The surface this binder covers on the putative HNH nuclease YajD, from Eubacteriales, spans the face of a helix and the loops and short strands nearby. It offers a run of hydrophobic side chains flanked by both acidic and basic ones.

Target sequence: MALKKLCAKCGRIIDYGNRYCDRCQVIADKMKKDRSKNYNRNNRDKETQSFYNSSEWKAIVSVVKLRDQGLCLHCLSKNKLSYYNAIHHIEELKENKDKALDIDNLICLCRSCHAKIHSEYKTKNKSELQNKLRELVGGYNKVL

Starting design, a 64-residue minibinder: QKTEAQKFLEVILATEKFMTKEEIREQLENFEDFLDFFEKHGLSEEDFKKFLEARKRFEEKARQ

This is the structural model for those sequences.
Amino acid sequence: MALKKLCAKCGRIIDYGNRYCDRCQVIADKMKKDRSKNYNRNNRDKETQSFYNSSEWKAIVSVVKLRDQGLCLHCLSKNKLSYYNAIHHIEELKENKDKALDIDNLICLCRSCHAKIHSEYKTKNKSELQNKLRELVGGYNKVL
Amino acid sequence: QKTEAQKFLEVILATEKFMTKEEIREQLENFEDFLDFFEKHGLSEEDFKKFLEARKRFEEKARQ
């Protein structure tokens, strides 16, 4: 007996190992967007560049932007509306790779808040600031 | 307790009601990346059905 799963589009039962049933595969192939990324010409570390170009990271970015409504949560906590500029790892990528894709470890920040927080991360206040950022993410999730 | 895939799905479901039509279309373009994520990180059959139902709703709303 072959293992079975659900077609990712219509929910029809199909053989394991395929994402779509035959009909939905034809539709998906027709609607397929070019998913290759523009090659980043920056001379950044290849490991870091590979991470930020990964499909996993792109999926995470989309979801974090949805969660935070494209707004800086730090500004929002002060009753200010500011569009985000960057998604910040609360525990930095080099600090904890196991949380690199954990959306509870990610927060949308505007340019000025991101710069301020990056500067404060160089001080003994880093751990306290990380806790505050976690609370902002956790508190906002409760509203959703 | 909650997996990354479960957290991921919950955000999609919770934010659907606030999405503009343009945001829905943007998310539809990302659905292959979402499927890649779920395949690597796992999702129960029950939760995967919820995702498929959401995809169906997104496709319908994008056509309106």
């Amino acid at each position: 007996m072959a293992l079975k799963k659900l077609c990712a589009k219509c929910g029809r039962i199909i053989d394991y190992g395929n994402r779509y049933c035959d009909r939905c595969q034809v539709i998906a192939d027709k609607m397929k967007k070019d998913r290759s990324k523009n090659y980043n010409r920056n001379n950044r570390d290849k490991e870091t560049q590979s991470f930020y170009n990964s499909s996993e990271w792109k999926a995470i970015v989309s979801v974090v932007k949805l969660r935070d409504q494209g707004l800086c949560l730090h500004c929002l906590s002060k009753n200010k509306l500011s569009y985000y500029n960057a998604i910040h790892h609360i525990e930095e990528l080099k600090e904890n790779k196991d949380k690199a894709l954990d959306i509870d470890n990610l927060i949308c920040l505007c340019r000025s808040c991101h710069a301020k927080i990056h500067s404060e991360y160089k001080t003994k206040n880093k751990s306290e600031l990380q806790n505050k950022l976690r609370e902002l993410v956790g508190g906002y999730n409760k509203v959703l | 307790q909650k997996t990354e895939a479960q957290k991921f799905l919950e955000v999609i479901l919770a934010t659907e009601k606030f999405m503009t039509k343009e945001e829905i279309r943007e998310q539809l373009e990302n659905f292959e990346d979402f499927l890649d994520f779920f395949e690597k990180h796992g999702l129960s059959e029950e939760d995967f059905k919820k995702f498929l139902e959401a995809r169906k709703r997104f496709e319908e709303k994008a056509r309106q």

The binder's first helix lays F8, V11 and I12 against the target's V63, while its K7 pairs with the target's D102 and D104. Its second helix puts F34 and F37 on the target helix and presents acidic side chains to the target's R19 and R35. Its third helix reaches the target's L6, A8 and K9.

All structures here are computed, and every change in binding is a model's assessment of the interface, not a measurement. Each variant makes its substitutions in the binder and is compared with the running best, initially the starting design.

N30H is predicted to impair binding severely. The binder's N30, in the second helix, hydrogen-bonds to the target's S62, whereas with histidine the model cannot place the binder reliably. The lost bond or the bulkier ring may be responsible.

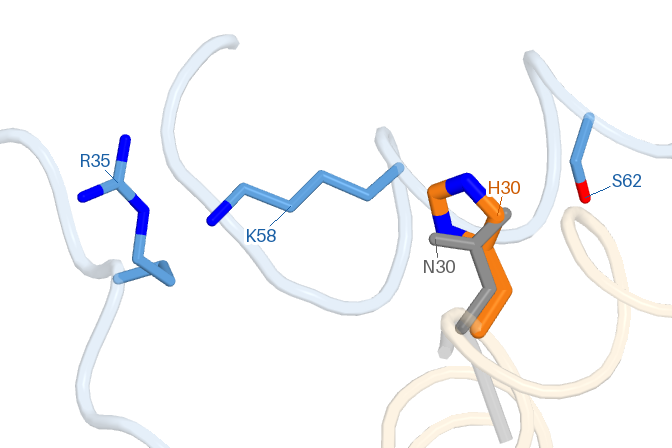
N30H near the target's R35, K58 and S62, with the old side chain gray, the new one orange and target residues blue. The close-ups each come from a single predicted structure, whose polar contacts are dashed; some don't hold up in repeat predictions, and the text doesn't count them.

With L52E, predicted affinity falls steeply. The binder's L52 rests on the target's A8 from the third helix, and the glutamate variant has no dependable docked position. A charge probably sits poorly against alanine's methyl group.

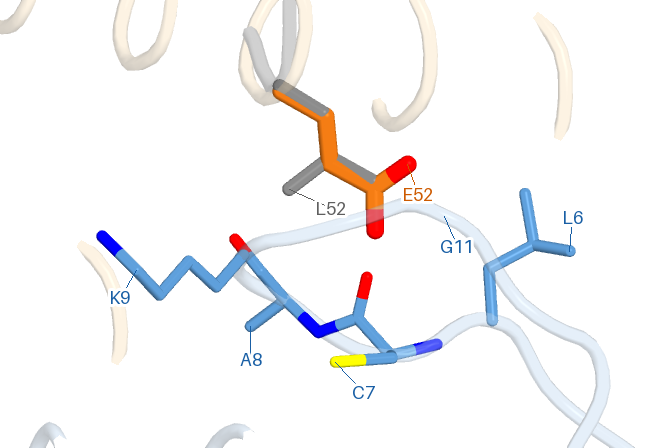
L52E laid onto the earlier design's pose, near the target's L6, A8 and K9.

T15N/Q27I is predicted to improve binding and becomes the running best. Both original side chains lie against the target's L66. Asparagine keeps that contact, isoleucine only grazes it, and the binder's D33 gains a contact with the target's S55. Neither substitution can be credited alone.

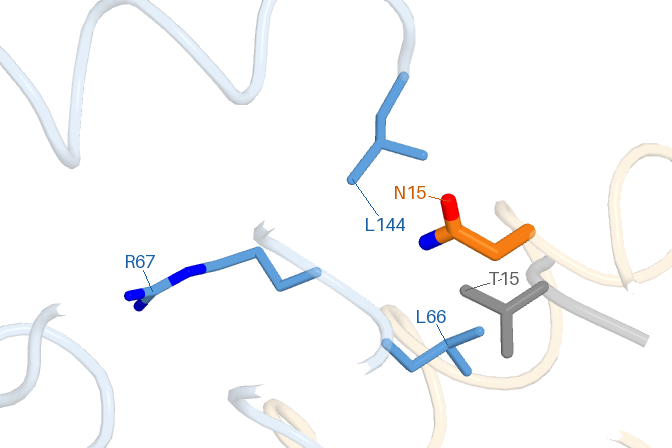
T15N beside the target's L66 and R67.

L35Y leaves predicted affinity essentially unchanged and is not kept. Leucine in the second helix touches the target's A8 and R19, while tyrosine makes no lasting contact, so this packing seems dispensable here.

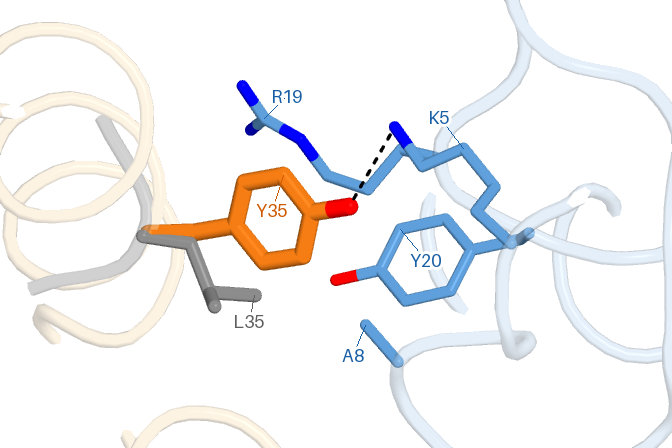
L35Y near the target's A8, R19 and Y20.

K40N makes little difference to predicted binding and is also set aside. The binder's lysine packs against the target's E56 and forms a salt bridge with it. Asparagine offers a hydrogen bond instead, apparently an adequate exchange.

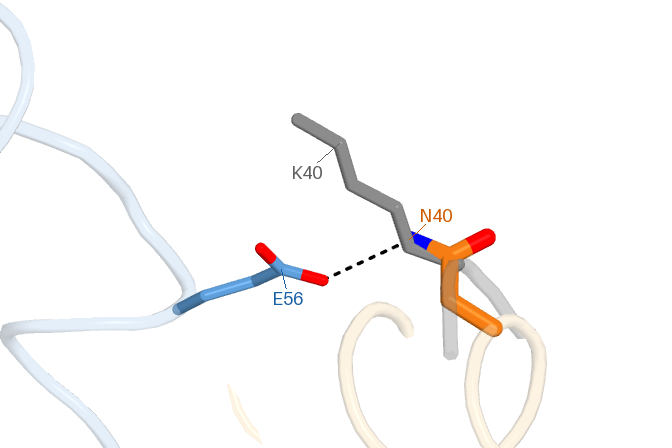
K40N and the target's E56.

Predicted affinity falls with D33W/D36W. These second-helix aspartates form salt bridges with the target's R35 and R19, respectively, and both touch its S55. W33 lies against the target's E56, A59 and I60, W36 finds no stable partner, and the binder shifts, losing some contacts of its F8, F34 and F37. The new hydrophobic packing seems not to repay these losses.

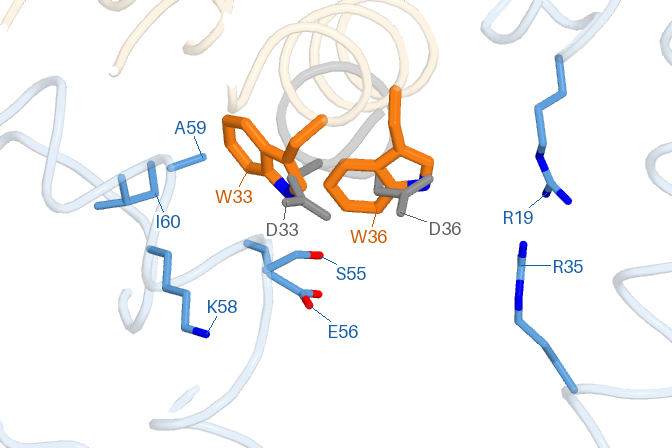
D33W/D36W among the target's R19, R35, S55, E56, A59 and I60.

K40Q is predicted to diminish binding. Glutamine still touches the target's E56, but has neither lysine's salt bridge nor asparagine's hydrogen bond. The comparison suggests that a polar bond to E56 matters more than the positive charge itself.

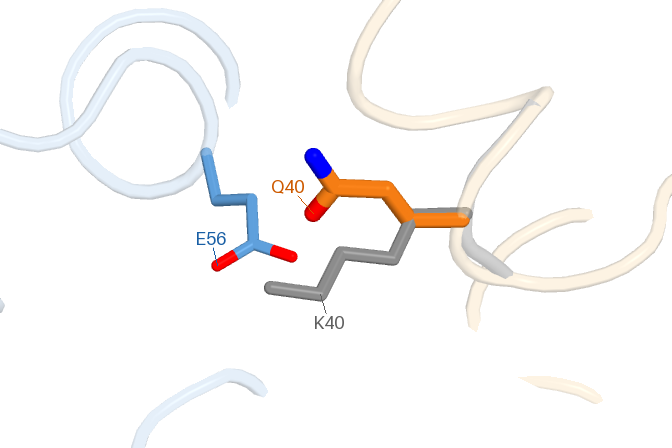
K40Q and the target's E56.

D36H lowers predicted affinity. Histidine gives up the aspartate's salt bridge to the target's R19 and hydrogen bond to S55, with nothing steady in return, and the binder's F34 leaves the target's S62. A small carboxylate seems well suited to joining these two polar partners.

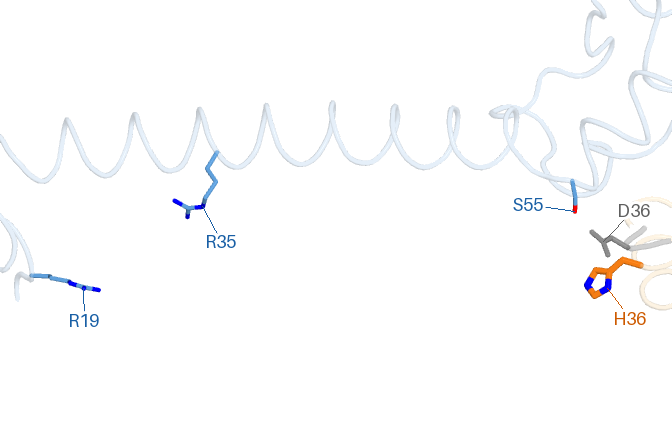
D36H near the target's R19, R35 and S55.

D33K is predicted to diminish binding sharply. Lysine touches the target's S55 and A59, but the salt bridge to R35 is gone, as is the hydrogen bond from the binder's H41 to the target's E56. A positive charge near the target's R35 and K58 is probably unwelcome.

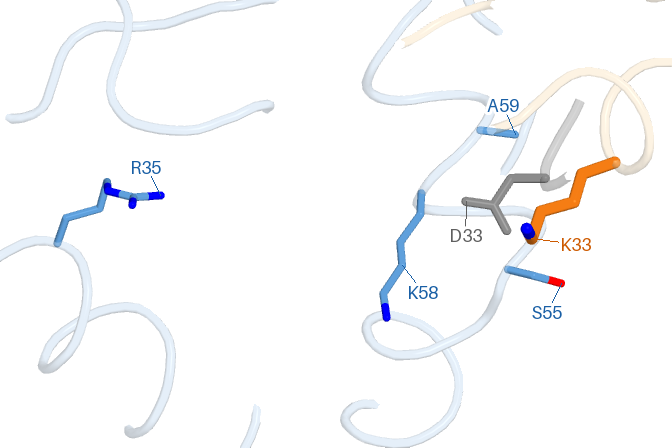
D33K among the target's R35, S55, K58 and A59.

For E4W/K40G, predicted affinity falls a long way. The first helix's E4 sits close to a like charge, the target's D102, and tryptophan there spreads across the target's D98, K99, L101 and D102. Glycine abandons the target's E56, and the binder's F34 and F37 lose packing on the target helix. Glycine can also destabilize helices, but the two substitutions' effects cannot be separated.

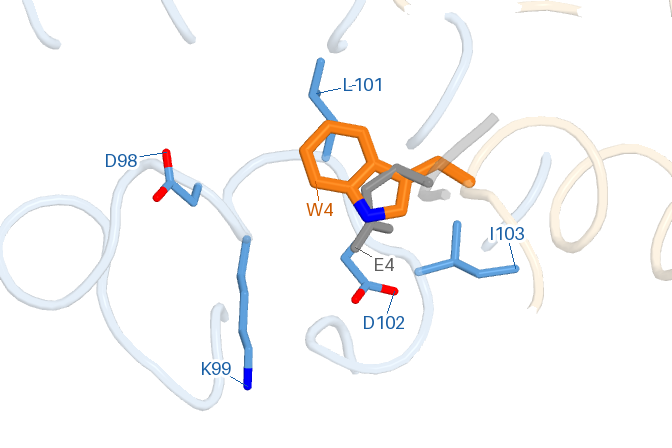
E4W beside the target's D98, K99, L101 and D102.

R55Q has no clear effect on predicted binding and is not kept. The third helix's arginine lies near the target's K9, another positive charge. Glutamine removes that pairing without making a lasting contact, which suggests the repulsion costs little.

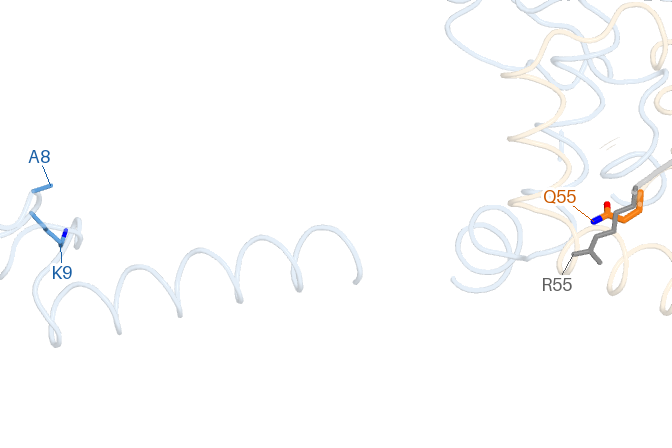
R55Q near the target's A8 and K9.

F31Y is predicted to boost binding and joins the running best. The second helix's phenylalanine only brushes the target's A8, while tyrosine packs against it and hydrogen-bonds to its backbone. The added hydroxyl likely explains the gain: even an alanine offers polar partners through its main chain.

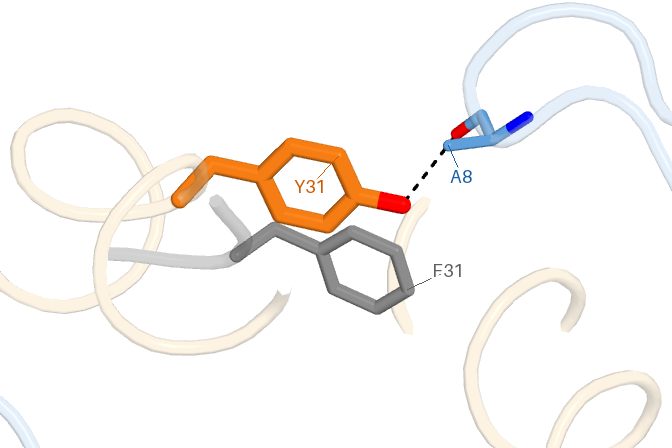
F31Y and the target's A8.

E23H/H41N is predicted to impair binding heavily. At one end of the second helix, H23 rests on the target's L66, which glutamate hardly reached. At the other, N41 loses histidine's hydrogen bond to the target's E56. That loss is a plausible cause, though neither substitution is tested alone.

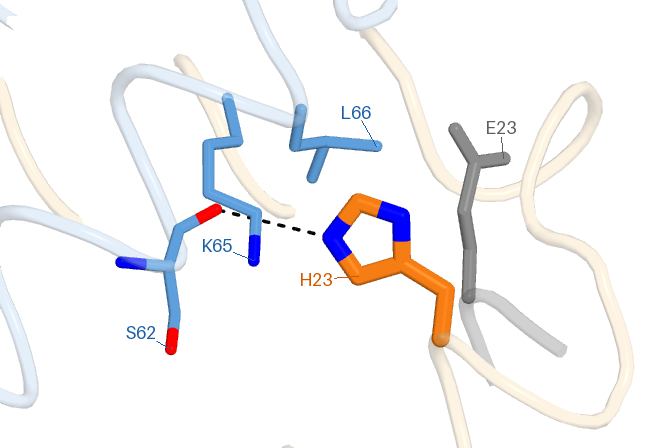
E23H near the target's S62, K65 and L66.

With D33T, predicted affinity falls. In the current running best, the aspartate simply packs on the target's S55, and threonine touches both S55 and A59. However, the binder's D36 loses its hydrogen bond to S55, and its F37 and K40 lose packing on the target's E56. Aspartate may help keep its neighbors seated.

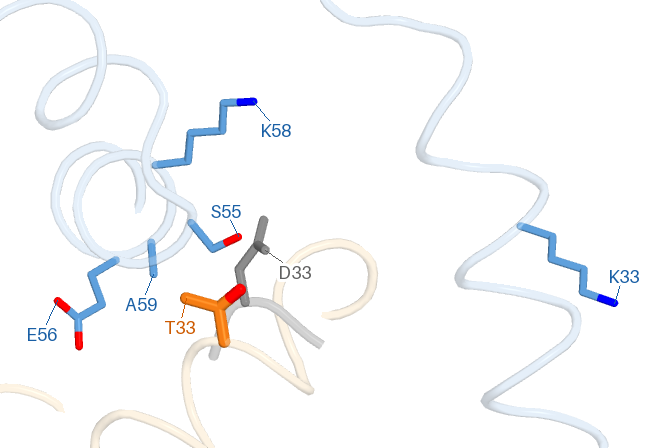
D33T near the target's S55, E56, K58 and A59.

Y31R brings a large fall in predicted affinity. Arginine keeps neither the packing nor the backbone hydrogen bond at the target's A8. The binder's L35 also leaves A8, and its E32 loses its bonds to the target's R19 and Y20. A flexible cation apparently cannot support this patch as an aromatic ring does.

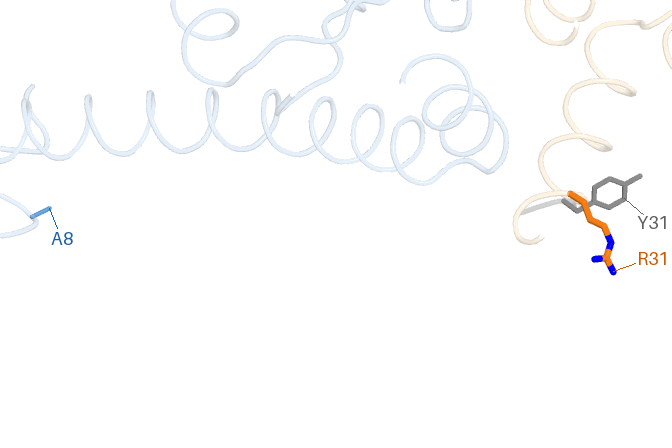
Y31R and the target's A8.

N30H, now made in the newer running best, leaves predicted binding about level and is not kept. Here asparagine only skims the target's K33 and S62, and histidine similarly skims K58 and S62. Position 30 no longer has a hydrogen bond to lose, which may explain the contrast with the first variant. A substitution's effect depends on the design around it.

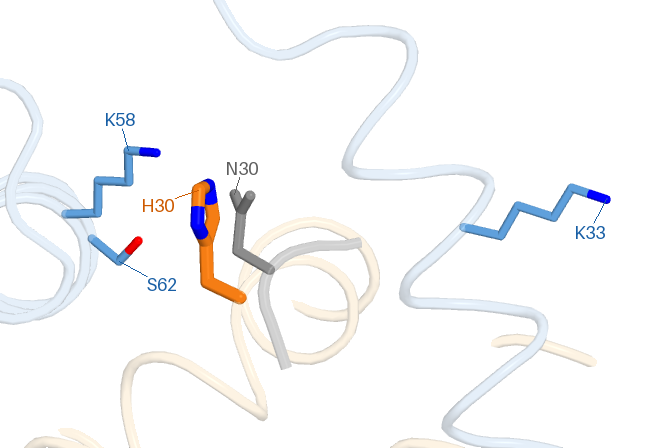
N30H near the target's K33, K58 and S62.

E29Y is predicted to impair binding. This second-helix glutamate scarcely touches the target's K33, whereas tyrosine packs against the target's R35. The added contact does not explain the decline, though removing an acid near basic residues might.

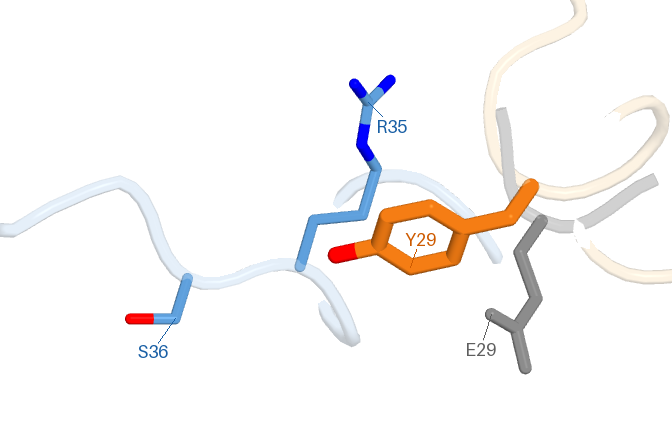
E29Y near the target's R35 and S36.

F8V is predicted to boost binding greatly and becomes the running best. The first helix's phenylalanine packs on the target's A59, I60 and V63, while valine only lightly touches I60, V63 and I103. The binder's E26 also trades a hydrogen bond with the target's S62 for packing against it. These contacts do not readily explain the gain, but a smaller side chain may let the surrounding helices settle better.

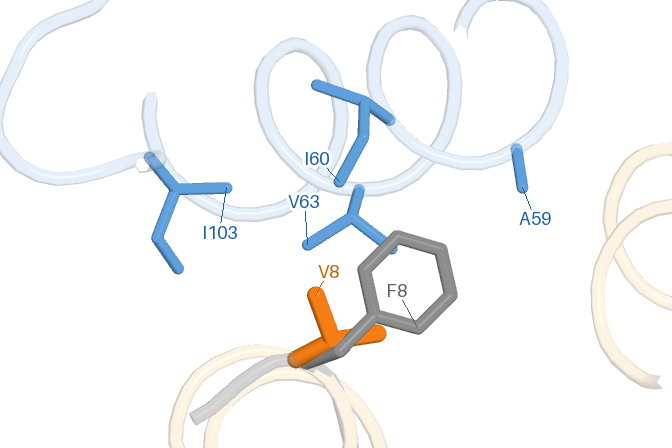
F8V near the target's A59, I60, V63 and I103.

The best design overall carries F8V/T15N/Q27I/F31Y. Its predicted binding is far better than the starting design's, and its interface is modelled with confidence.

Final design: QKTEAQKVLEVILANEKFMTKEEIREILENYEDFLDFFEKHGLSEEDFKKFLEARKRFEEKARQ

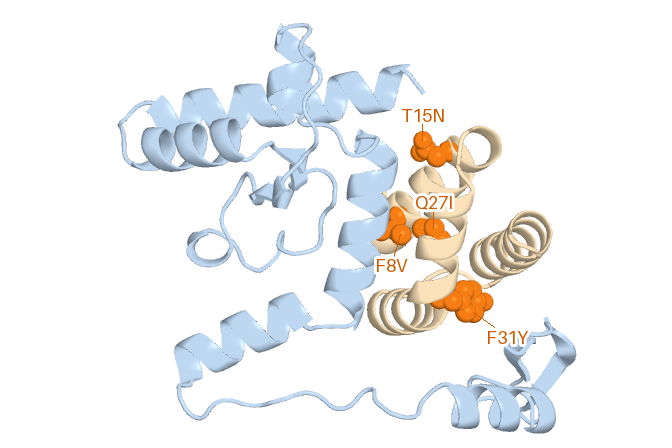
The final complex, with the target pale blue, the binder pale orange and side chains that differ from the start as orange spheres.

On this target, the predictions favor a hydrophobic center bordered by well-matched polar groups. In the final model, the binder's V11, I12, F34 and F37 cover the target's A59, I60 and V63, and the binder's K7 pairs with the target's D102 and D104, although none of these binder positions was varied. Next to them, valine is preferred to phenylalanine at binder position 8. At the target's A8, the predictions favor tyrosine at binder position 31, for ring packing and a backbone hydrogen bond, and leucine over glutamate at 52. N15 and I27, near the target's L66, are supported only as a pair.

Toward the target's R19, R35 and S55, the predictions favor keeping the second helix acidic, particularly the aspartates at binder positions 33 and 36, along with glutamate at 29. Binder position 40 does best with a side chain that bonds to the target's E56, either lysine or asparagine. They disfavor positive charge at binder positions 31 and 33, and trading established polar bonds for bulky rings merely to add contact.